Q: The target is single-stranded DNA-binding protein from Escherichia coli.

Target sequence: MAKITLDTRDLLIVVVEEGDDVIEVNTFSYQEKDKNGEPVFNDDGSKKMVERESRIQKMLLERGRERIEIVVPVNEGQPPYSVGRYLIHPSYFKVNERGAINTARPWDLVFIPLDSKDGKDKL

Starting antibody Fv: VH: EVQLVESGGGLVQPGGSLRLSCAASGFTISDYIMHWVRQAPGKGLEWVASIDPKDDRFSYADSVKGRFTISADTSKNTAYLQMNSLRAEDTAVYYCARDLSESDDFLFVLGAFAYWGQGTLVTVSS VL: DIQMTQSPSSLSASVGDRVTITCRASQSISHSLAWYQQKPGKAPKLLIYSAITLQSGVPSRFSGSRSGTDFTLTISSLQPEDFATYYCQQYATSNNPITFGQGTKVEIK

Predicted structure:
Amino acid sequence: MAKITLDTRDLLIVVVEEGDDVIEVNTFSYQEKDKNGEPVFNDDGSKKMVERESRIQKMLLERGRERIEIVVPVNEGQPPYSVGRYLIHPSYFKVNERGAINTARPWDLVFIPLDSKDGKDKL
Amino acid sequence: EVQLVESGGGLVQPGGSLRLSCAASGFTISDYIMHWVRQAPGKGLEWVASIDPKDDRFSYADSVKGRFTISADTSKNTAYLQMNSLRAEDTAVYYCARDLSESDDFLFVLGAFAYWGQGTLVTVSS
Amino acid sequence: DIQMTQSPSSLSASVGDRVTITCRASQSISHSLAWYQQKPGKAPKLLIYSAITLQSGVPSRFSGSRSGTDFTLTISSLQPEDFATYYCQQYATSNNPITFGQGTKVEIK
């Protein structure tokens, strides 16, 4: 397929800079919940704790001159997003029953890589 | 309007104990990570402790581990810092601060501290 | 642990001067850096977060930048109310202690 050159100045662009193509892993715990959302306890009455892993990659969200760090979940076994520029895949945006546009969950984020040369982005 | 009000500071002898309170208004404390930061007279800022109420998670600076306990009471919308075995080097103004980021079940992320209380002075001297 | 080396420790400047304060992180922290302003007897005030993002209500003469592990706070034209102490702070992953720079006192010349 032929590449398409985009004018991205007013589009929402996600950027992975050099040095940021890494996954950060944090381990934390919380009290287990049953299927009804109620807290679970061990036989001795203590809280039953579940260990959980947070796997994230930090990226820069840009639109024009607006820039802010965002946190993107990265699934187990998935490599980090490479250095580059990206569009947010349209599947992240949902329409609810009232016709309003909402976002999907953070783990549903998928990015479309851009081929950036000479200050131009190509899809 | 987000407000944080610290209280409970005072003069205490070495080895003593003190409990600081941080009363929050304008938001629900269980939705955010809360921090304690201290500043010794004429010195810089030092992080002391953090609490993530959704995950019942705590973290402490090495200088206070085993002596200080951070907690929260969501029914009173208040965070606490229990300080035991106080030392002269614990003398400081103690600030509570709210993390910019909401607590998240899926992402474990810190932000900057956009909201601070006025501080409460703790003096540890014999 | 992540160390934040802030420089200079103090500086003297005149109203209208361009002021530059730097922090260096001992390892990569991405854009997870904040700048605070503190006046005597007051709590710190957030100026910049995400290394480059201006907090709401902060004048546009303040800006932040990043080059690798080097971070800069710039005041483009110093005003009388800007004489204060400035701190950088990293908020990288929760596995690392939160740390501040040692501070930079900006004084009137």
């Amino acid at each position: 397929m032929a590449k398409i050159t985009l004018d991205t100045r007013d589009l929402l662009i996600v950027v992975v800079e050099e040095g940021d193509d890494v996954i950060e892993v944090n381990t934390f715990s919380y009290q287990e919940k049953d299927k009804n959302g109620e807290p679970v306890f061990n036989d001795d009455g203590s809280k039953k704790m579940v260990e959980r892993e947070s796997r994230i990659q930090k990226m820069l969200l840009e639109r024009g001159r607006e820039r802010i760090e965002i946190v993107v979940p990265v699934n187990e076994g998935q490599p980090p997003y490479s250095v580059g520029r990206y569009l947010i895949h349209p599947s992240y945006f949902k329409v609810n029953e009232r016709g309003a546009i909402n976002t999907a969950r953070p783990w549903d984020l998928v990015f479309i890589p851009l081929d950036s040369k000479d200050g131009k982005d190509k899809l | 309007e987000v407000q944080l009000v610290e209280s409970g500071g005072g003069l205490v002898q070495p080895g003593g104990s003190l409990r600081l309170s941080c009363a929050a208004s304008g938001f629900t404390i269980s939705d955010y990570i809360m921090h304690w930061v201290r500043q010794a007279p004429g010195k810089g800022l030092e992080w002391v402790a953090s609490i993530d109420p959704k995950d019942d998670r705590f973290s402490y600076a090495d200088s206070v581990k085993g002596r200080f306990t951070i907690s929260a009471d969501t029914s009173k919308n208040t965070a606490y810092l229990q300080m035991n075995s106080l030392r002269a080097e614990d003398t400081a103004v103690y600030y509570c601060a709210r993390d910019l980021s909401e607590s998240d079940d899926f992402l474990f992320v810190l932000g900057a501290f956009a909201y601070w209380g006025q501080g409460t002075l703790v003096t540890v001297s014999s | 642990d992540i160390q934040m080396t802030q420089s200079p420790s103090s500086l003297s400047a005149s109203v209208g001067d361009r002021v530059t304060i730097t922090c260096r992180a001992s390892q990569s922290i991405s854009h997870s850096l904040a700048w605070y302003q503190q006046k005597p007897g007051k709590a710190p005030k957030l100026l910049i977060y995400s290394a480059i993002t201006l907090q709401s209500g902060v004048p546009s003469r303040f800006s932040g930048s990043r080059s690798g592990t080097d971070f800069t706070l710039t005041i483009s034209s110093l005003q009388p109310e800007d004489f204060a102490t400035y701190y950088c702070q990293q908020y990288a992953t929760s596995n690392n202690p939160i740390t501040f720079g040692q501070g930079t006192k900006v004084e009137i010349k």

A: All structures and outcomes here are computed predictions, untested by experiment.

Q: With each chain numbered sequentially, the first design is heavy Leu107Ile + Phe108Asn with light Ser30Thr + Tyr49Arg. In that order, the old residues touch target Pro73, Phe28, Asp20 and Lys58, and Ile68. Is it expected to keep, gain or lose binding?

A: It is likely to lose binding, so the start remains the parent sequence. The heavy positions keep their partners, but light Thr30 only grazes the target, Arg49 leaves target Ile68, and light His31 and Ser32 lose contacts with target Glu69. That loosened light-chain grip may explain the loss.

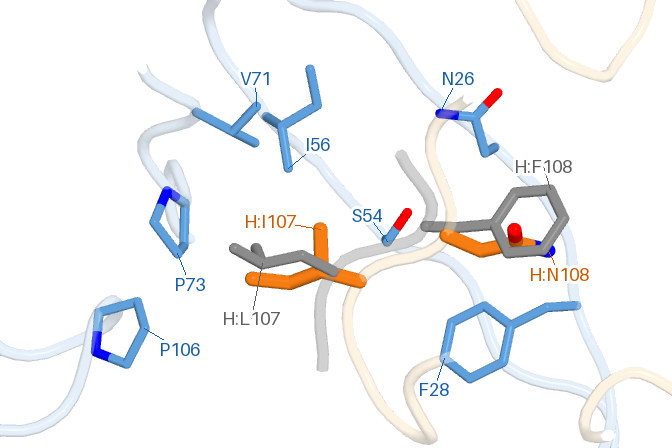
Heavy Leu107Ile + Phe108Asn, with old side chains gray, new ones orange and target residues, including Asn26, Phe28 and Pro73, blue. The close-ups each come from a single predicted structure, whose polar contacts are dashed; the text goes by what most predictions agree on, which may be fewer bonds.

Q: Heavy Arg57 rests on target Phe28, while light Ser50 fits against target Ile68 and hydrogen-bonds to the Glu69 backbone. Would I regret ordering heavy Arg57Trp + light Ser50Lys?

A: Probably; predicted binding gets far worse. No reliable complex emerges, so the new contacts are unknown. Lysine may be too long for serine's close fit, though tryptophan could also be responsible.

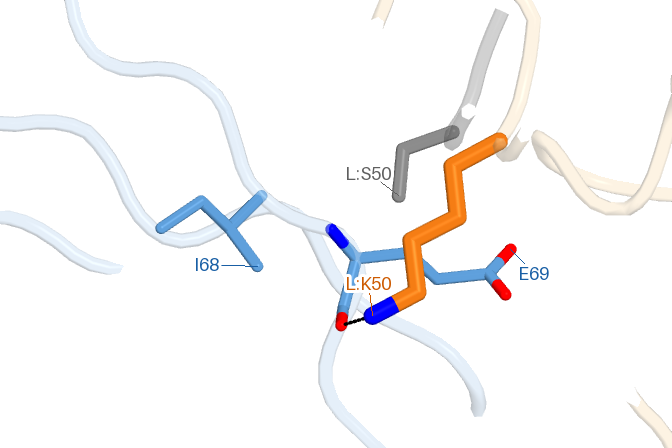
Light Ser50Lys beside target Ile68 and Glu69.

Q: Heavy Val109 in CDR-H3 touches target Val71, and light Ile52 in CDR-L2 touches target Leu60 and Arg67. Is binding lost with heavy Val109Ile + light Ile52Val?

A: No, a gain is predicted, and this becomes the parent sequence. Heavy Ile109 still meets target Val71, while light Val52 keeps only target Arg67. Isoleucine may fill the hydrophobic site more fully, but the contacts offer no clear explanation.

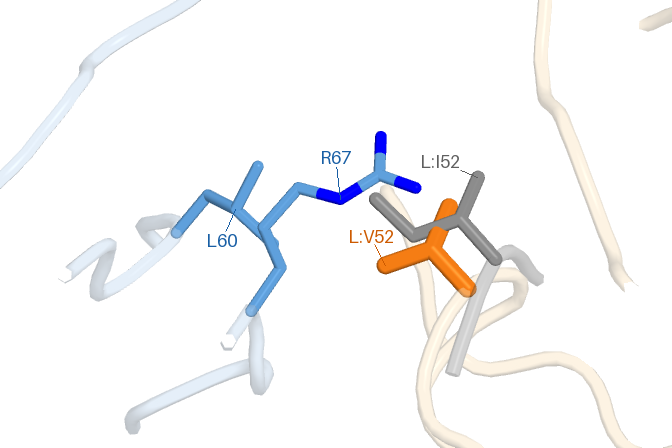
Light Ile52Val with target Leu60 and Arg67.

Q: Light Val52 touches target Arg67, and light Thr93 in CDR-L3 hydrogen-bonds to target Glu24 and Asn26. Does light Val52Ile + Thr93Tyr make a better binder?

A: No, a worse one by prediction. Light Ile52 regains target Leu60, but light Tyr93 lies against target Glu24 without threonine's hydrogen bonds. Either their loss or the return to isoleucine could be the cost.

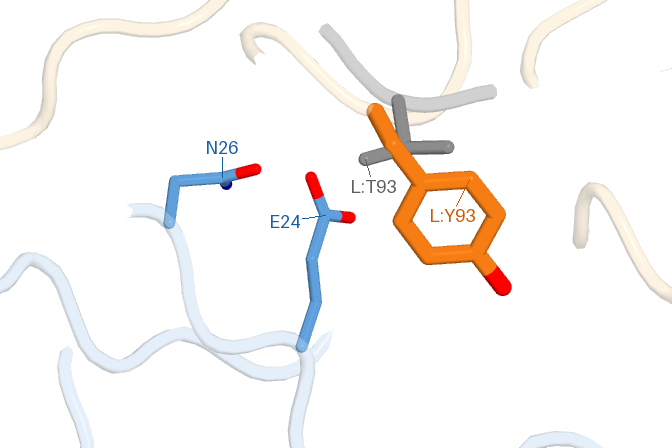
Light Thr93Tyr near target Glu24 and Asn26.

Q: Imagine heavy Lys54Tyr + Asp55Tyr + Leu107Phe with light Ser30Ala. Heavy Lys54 has no stable partner, heavy Asp55 and Leu107 touch target Tyr30 and Pro73 respectively, and light Ser30 meets target Asp20 and Lys58. How would affinity compare?

A: Modelled affinity is higher, and all four edits enter the parent sequence. Heavy Phe107 spreads across target Val71, Pro73 and Pro106. Heavy Tyr55 keeps target Tyr30, and heavy Tyr54 brushes target Lys33. Light Ala30 retains target Lys58 but gives up the hydrogen bond to Asp20. A broad ring plausibly suits the nonpolar patch around target Pro73, though its contribution is not isolated.

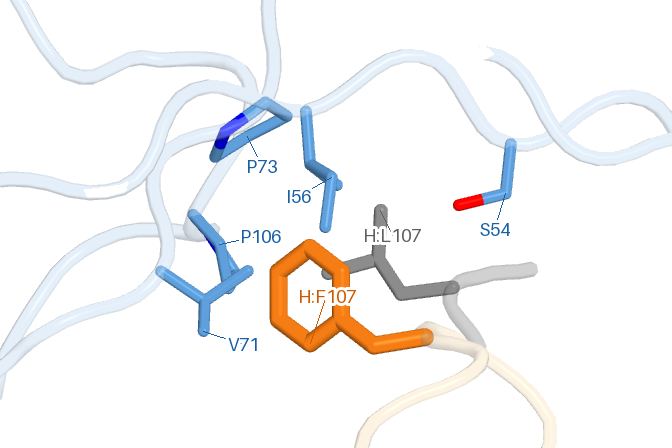
Heavy Leu107Phe among target Ile56, Val71, Pro73 and Pro106.

Q: Heavy Phe113 makes no lasting target contact, and light Thr53 hydrogen-bonds to the backbone of target Arg67. Should heavy Phe113Met + light Thr53Gln keep, gain or lose binding?

A: It is expected to keep it, and the parent sequence stays. Light Gln53 preserves the bond and reaches target Ile68, while heavy Met113 stays off the target. Heavy Tyr55 loses target Tyr30, perhaps cancelling any benefit.

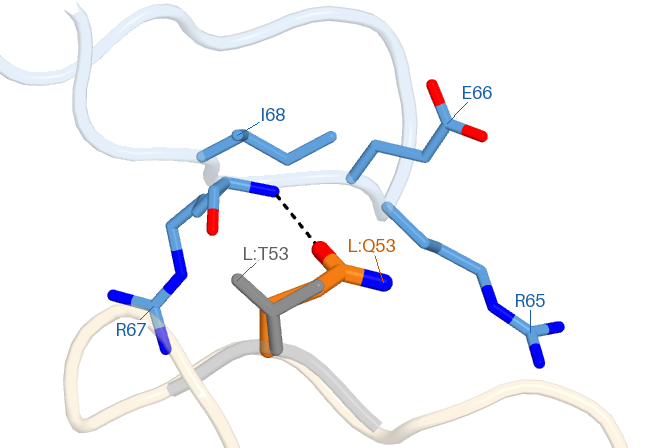
Light Thr53Gln beside target Arg67 and Ile68.

Q: Would I regret heavy Phe108Asp with light Ser28Thr + Ser50Gly + Thr93Asn? Heavy Phe108 covers target Asn26 and Phe28. Light Ser28 skims target Gly19 and Asp20, light Ser50 holds target Ile68 and Glu69, and light Thr93 touches target Glu24.

A: Probably; computed binding gets worse. Heavy Asp108 keeps only target Phe28, light Gly50 disengages, and light Tyr49 loses target Ile68. Light Thr28 and Asn93 make only glancing contacts. Replacing a ring with a charge and removing serine's side chain are both plausible costs.

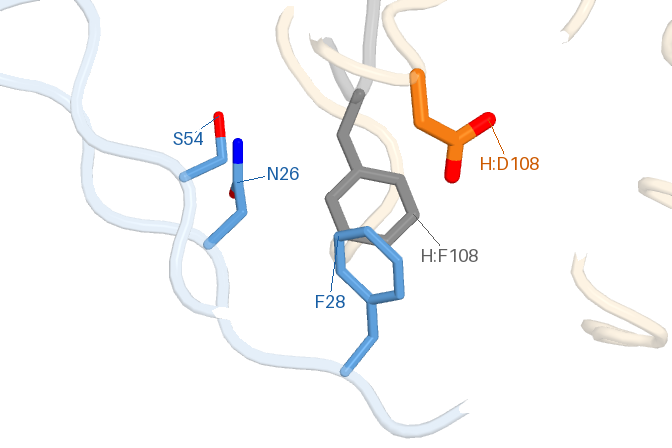
Heavy Phe108Asp with target Asn26, Phe28 and Ser54.

Q: Neither heavy Glu102 nor light Ser94 touches the target consistently. Is binding lost with heavy Glu102Leu + light Ser94Pro?

A: No, it is predicted to be preserved, though neither edit is carried forward. Light Pro94 meets target Asn26 and heavy Leu102 finds no partner, so the added contact appears to be worth little.

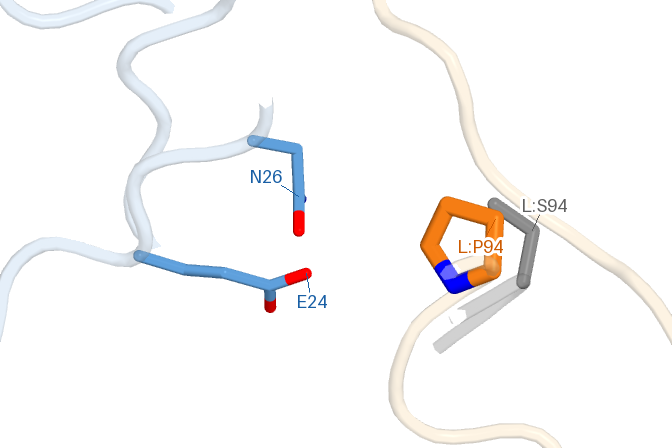
Light Ser94Pro near target Glu24 and Asn26.

Q: Heavy Asp104 in CDR-H3 has no regular target partner, and light Thr53 bonds to the target Arg67 backbone. Does heavy Asp104Gly + light Thr53Gln make a better binder?

A: Yes, the predictions say so, and it becomes the parent sequence. Light Gln53 again adds target Ile68. Heavy Gly104 makes no contact itself, but heavy Tyr55 now hydrogen-bonds to target Arg52, and heavy Arg57 engages the target Ser29 backbone and Tyr30. Light Asn95 loses its bond to target Asn26. Since the same glutamine brings no gain alongside heavy Phe113Met, glycine may be helping the heavy loops settle.

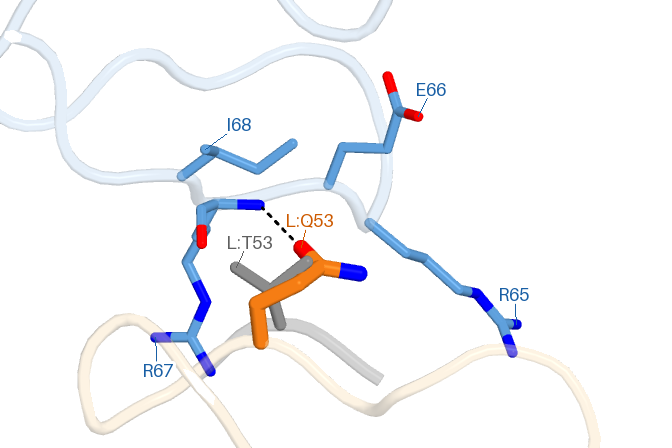
Light Thr53Gln alongside target Arg65, Glu66, Arg67 and Ile68.

Q: Picture the parent sequence with heavy Leu100Arg + light Ser94Pro. The leucine has no steady hold on the target, and the serine just brushes target Phe28. How would affinity compare?

A: Predicted affinity is lower. Light Pro94 settles against target Asn26 and Phe28, but heavy Arg57 loses its bond to target Ser29, and light Val52 loses a contact it has in the parent sequence with target Leu60. Heavy Arg100 finds no partner, so the harm may come indirectly, through shifted loops.

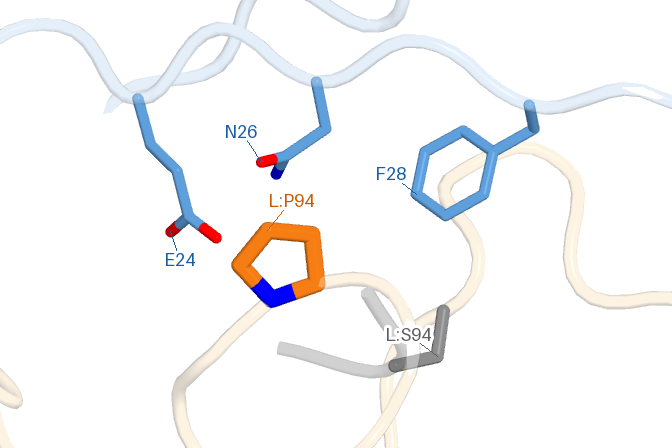
Light Ser94Pro near target Asn26 and Phe28, with the old binder laid onto the new pose.

Q: Heavy Leu100 and Glu102, both in CDR-H3, lack stable target contacts. Is heavy Leu100Arg + Glu102Leu expected to keep, gain or lose binding?

A: It is expected to keep it, leaving the parent sequence unchanged. Neither new residue engages the target, which probably explains the tolerance. Heavy Arg100 is therefore not harmful in every combination.

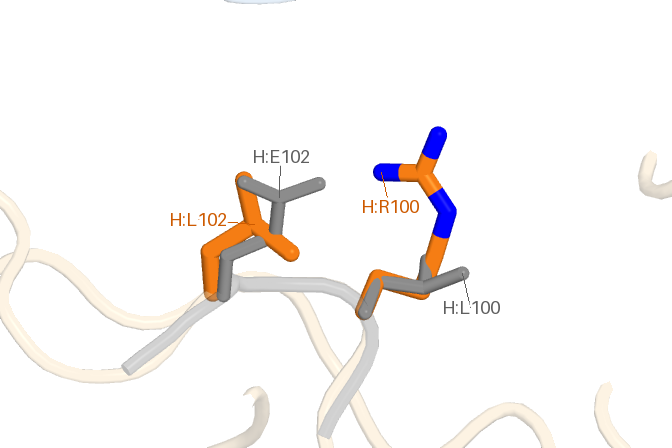
Heavy Leu100Arg + Glu102Leu, with no target residue near enough to draw.

Q: In CDR-L1, light His31 lies against target Leu60 and hydrogen-bonds to Glu17 and Glu69, while light Ser32 bonds to target Lys58 and Glu69. Is light His31Asn + Ser32Asn an order I'd regret?

A: Probably; modelled binding is far worse, and the antibody cannot be placed with confidence. Asparagine is polar too, but this network likely depends on the particular shape and reach of one or both original residues.

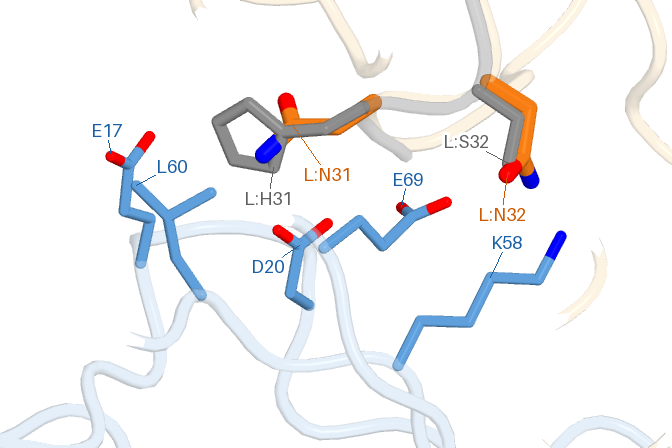
Light His31Asn + Ser32Asn laid onto the earlier design's pose, near target Glu17, Lys58, Leu60 and Glu69.

Q: Light Ser32 bridges target Lys58 and Glu69, and light framework residue Tyr49 leans on target Ile68. Is binding lost with light Ser32Arg + Tyr49Phe?

A: Yes, predicted binding declines sharply. Light Arg32 forms a salt bridge with target Glu69 but brings its positive charge close to target Lys58. Light Phe49 loses target Ile68, and heavy Tyr55 and Arg57 shed contacts too. A small hydroxyl can serve oppositely charged neighbors, whereas arginine probably repels one, though the framework edit may share the blame.

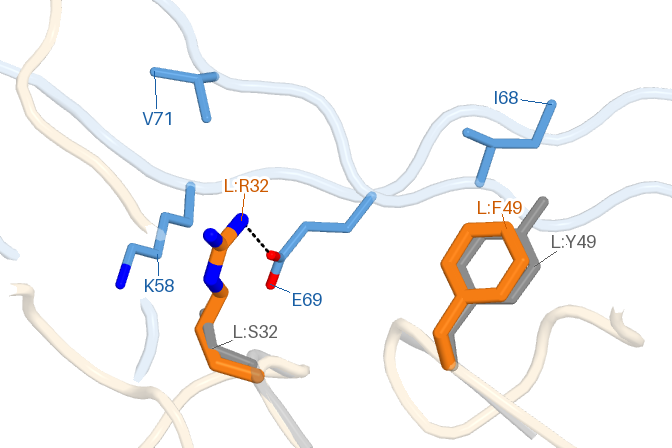
Light Ser32Arg + Tyr49Phe with target Lys58, Ile68 and Glu69.

Q: Heavy Phe107 now nestles among target Ile56, Val71, Pro73, Pro106 and Trp107, and light Ser50 holds target Ile68 and Glu69. Does heavy Phe107Leu + light Ser50Asn improve the binder?

A: No, it is predicted to be much worse, with no dependable pose from which to read contacts. Leucine would likely cover less of the patch, but the starting antibody docks with it, so crowding by light Asn50 is also suspect.

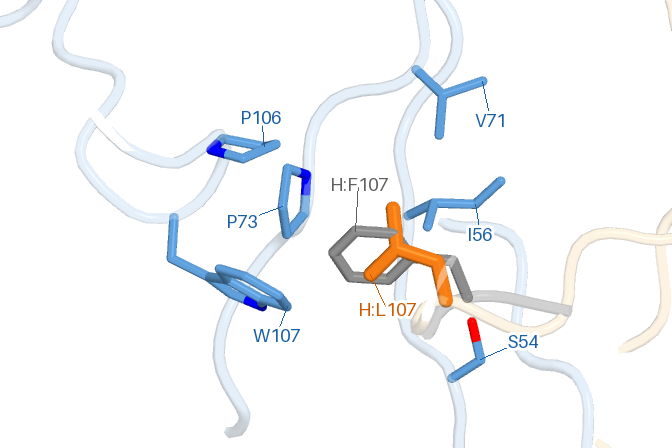
Heavy Phe107Leu among target Ile56, Val71, Pro73, Pro106 and Trp107.

Q: Suppose the only edits are heavy Phe106Ile + light Thr93Ile. The phenylalanine lies against target Arg52 and Trp107, while the threonine now only skims target Glu24, Asn26 and Phe28. How would affinity compare?

A: Computed affinity is lower. Both isoleucines make only faint contact, and heavy Tyr55, Arg57 and Phe107 lose interactions with target Arg52, Tyr30 and Trp107 respectively. A flat ring probably suits arginine and tryptophan better than a branched chain does, although the light edit may contribute.

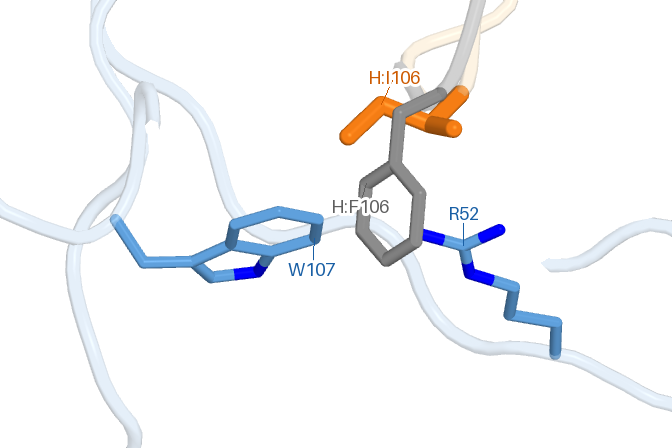
Heavy Phe106Ile beside target Arg52 and Trp107.

Q: Consider heavy Phe106Asp with light Tyr49Trp + Ser50Leu + Asn95Thr. Heavy Phe106 meets target Arg52 and Trp107, light Tyr49 and Ser50 share target Ile68, and light Asn95 contacts the target Thr27 backbone and Phe28. Should binding hold, rise or fall?

A: It is expected to fall steeply, and no trustworthy complex is found. Losing the heavy-chain ring while adding bulk near target Ile68 could explain this, but the edits cannot be separated.

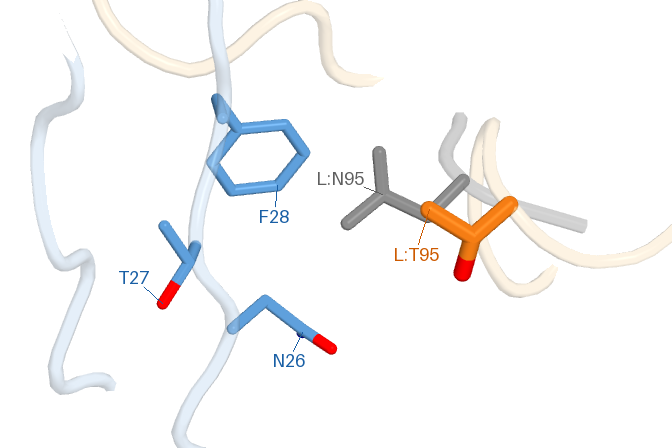
Light Asn95Thr laid onto the earlier design's pose, near target Asn26, Thr27 and Phe28.

Q: Which design is best overall?

A: The one carrying heavy Lys54Tyr + Asp55Tyr + Asp104Gly + Leu107Phe + Val109Ile and light Ser30Ala + Ile52Val + Thr53Gln. It is predicted to bind far better than the start, with a confidently modelled interface.

Its sequence: VH: EVQLVESGGGLVQPGGSLRLSCAASGFTISDYIMHWVRQAPGKGLEWVASIDPYYDRFSYADSVKGRFTISADTSKNTAYLQMNSLRAEDTAVYYCARDLSESGDFFFILGAFAYWGQGTLVTVSS VL: DIQMTQSPSSLSASVGDRVTITCRASQSIAHSLAWYQQKPGKAPKLLIYSAVQLQSGVPSRFSGSRSGTDFTLTISSLQPEDFATYYCQQYATSNNPITFGQGTKVEIK

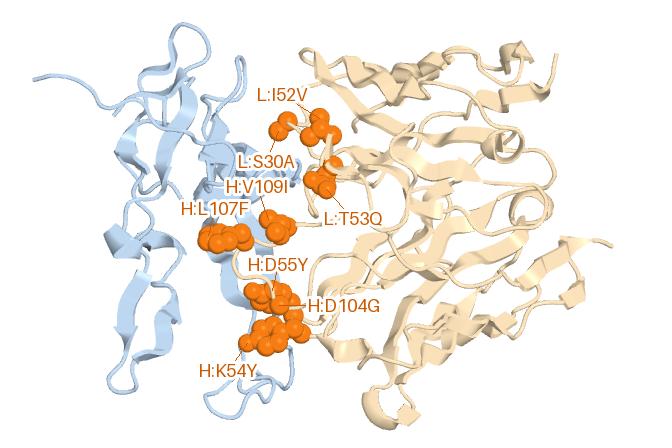
The whole final complex, with the target pale blue, the binder pale orange and side chains that differ from the start as orange spheres.

Q: What does this target want from a binder?

A: The predictions favor an aromatic, hydrophobic CDR-H3: heavy Phe106 against target Arg52 and Trp107, heavy Phe107 in the patch around target Pro73, heavy Phe108 on target Phe28 and Tyr30, and heavy Ile109 on target Val71. Heavy Tyr55 and Arg57 add hydrogen bonds nearby, possibly helped by glycine at heavy 104.

On the light chain, they favor a close polar fit: His31 and Ser32 at the charged cluster of target Glu17, Lys58 and Glu69, and a small Ser50 against the target backbone, with light Tyr49 and Gln53 covering target Ile68. Every design replacing light Ser32, Tyr49 or Ser50 fares worse, though always alongside other edits.

They argue against removing the rings at heavy 106 to 108, enlarging those serines or placing positive charge beside target Lys58. An added contact seems to offer little unless the existing ones survive.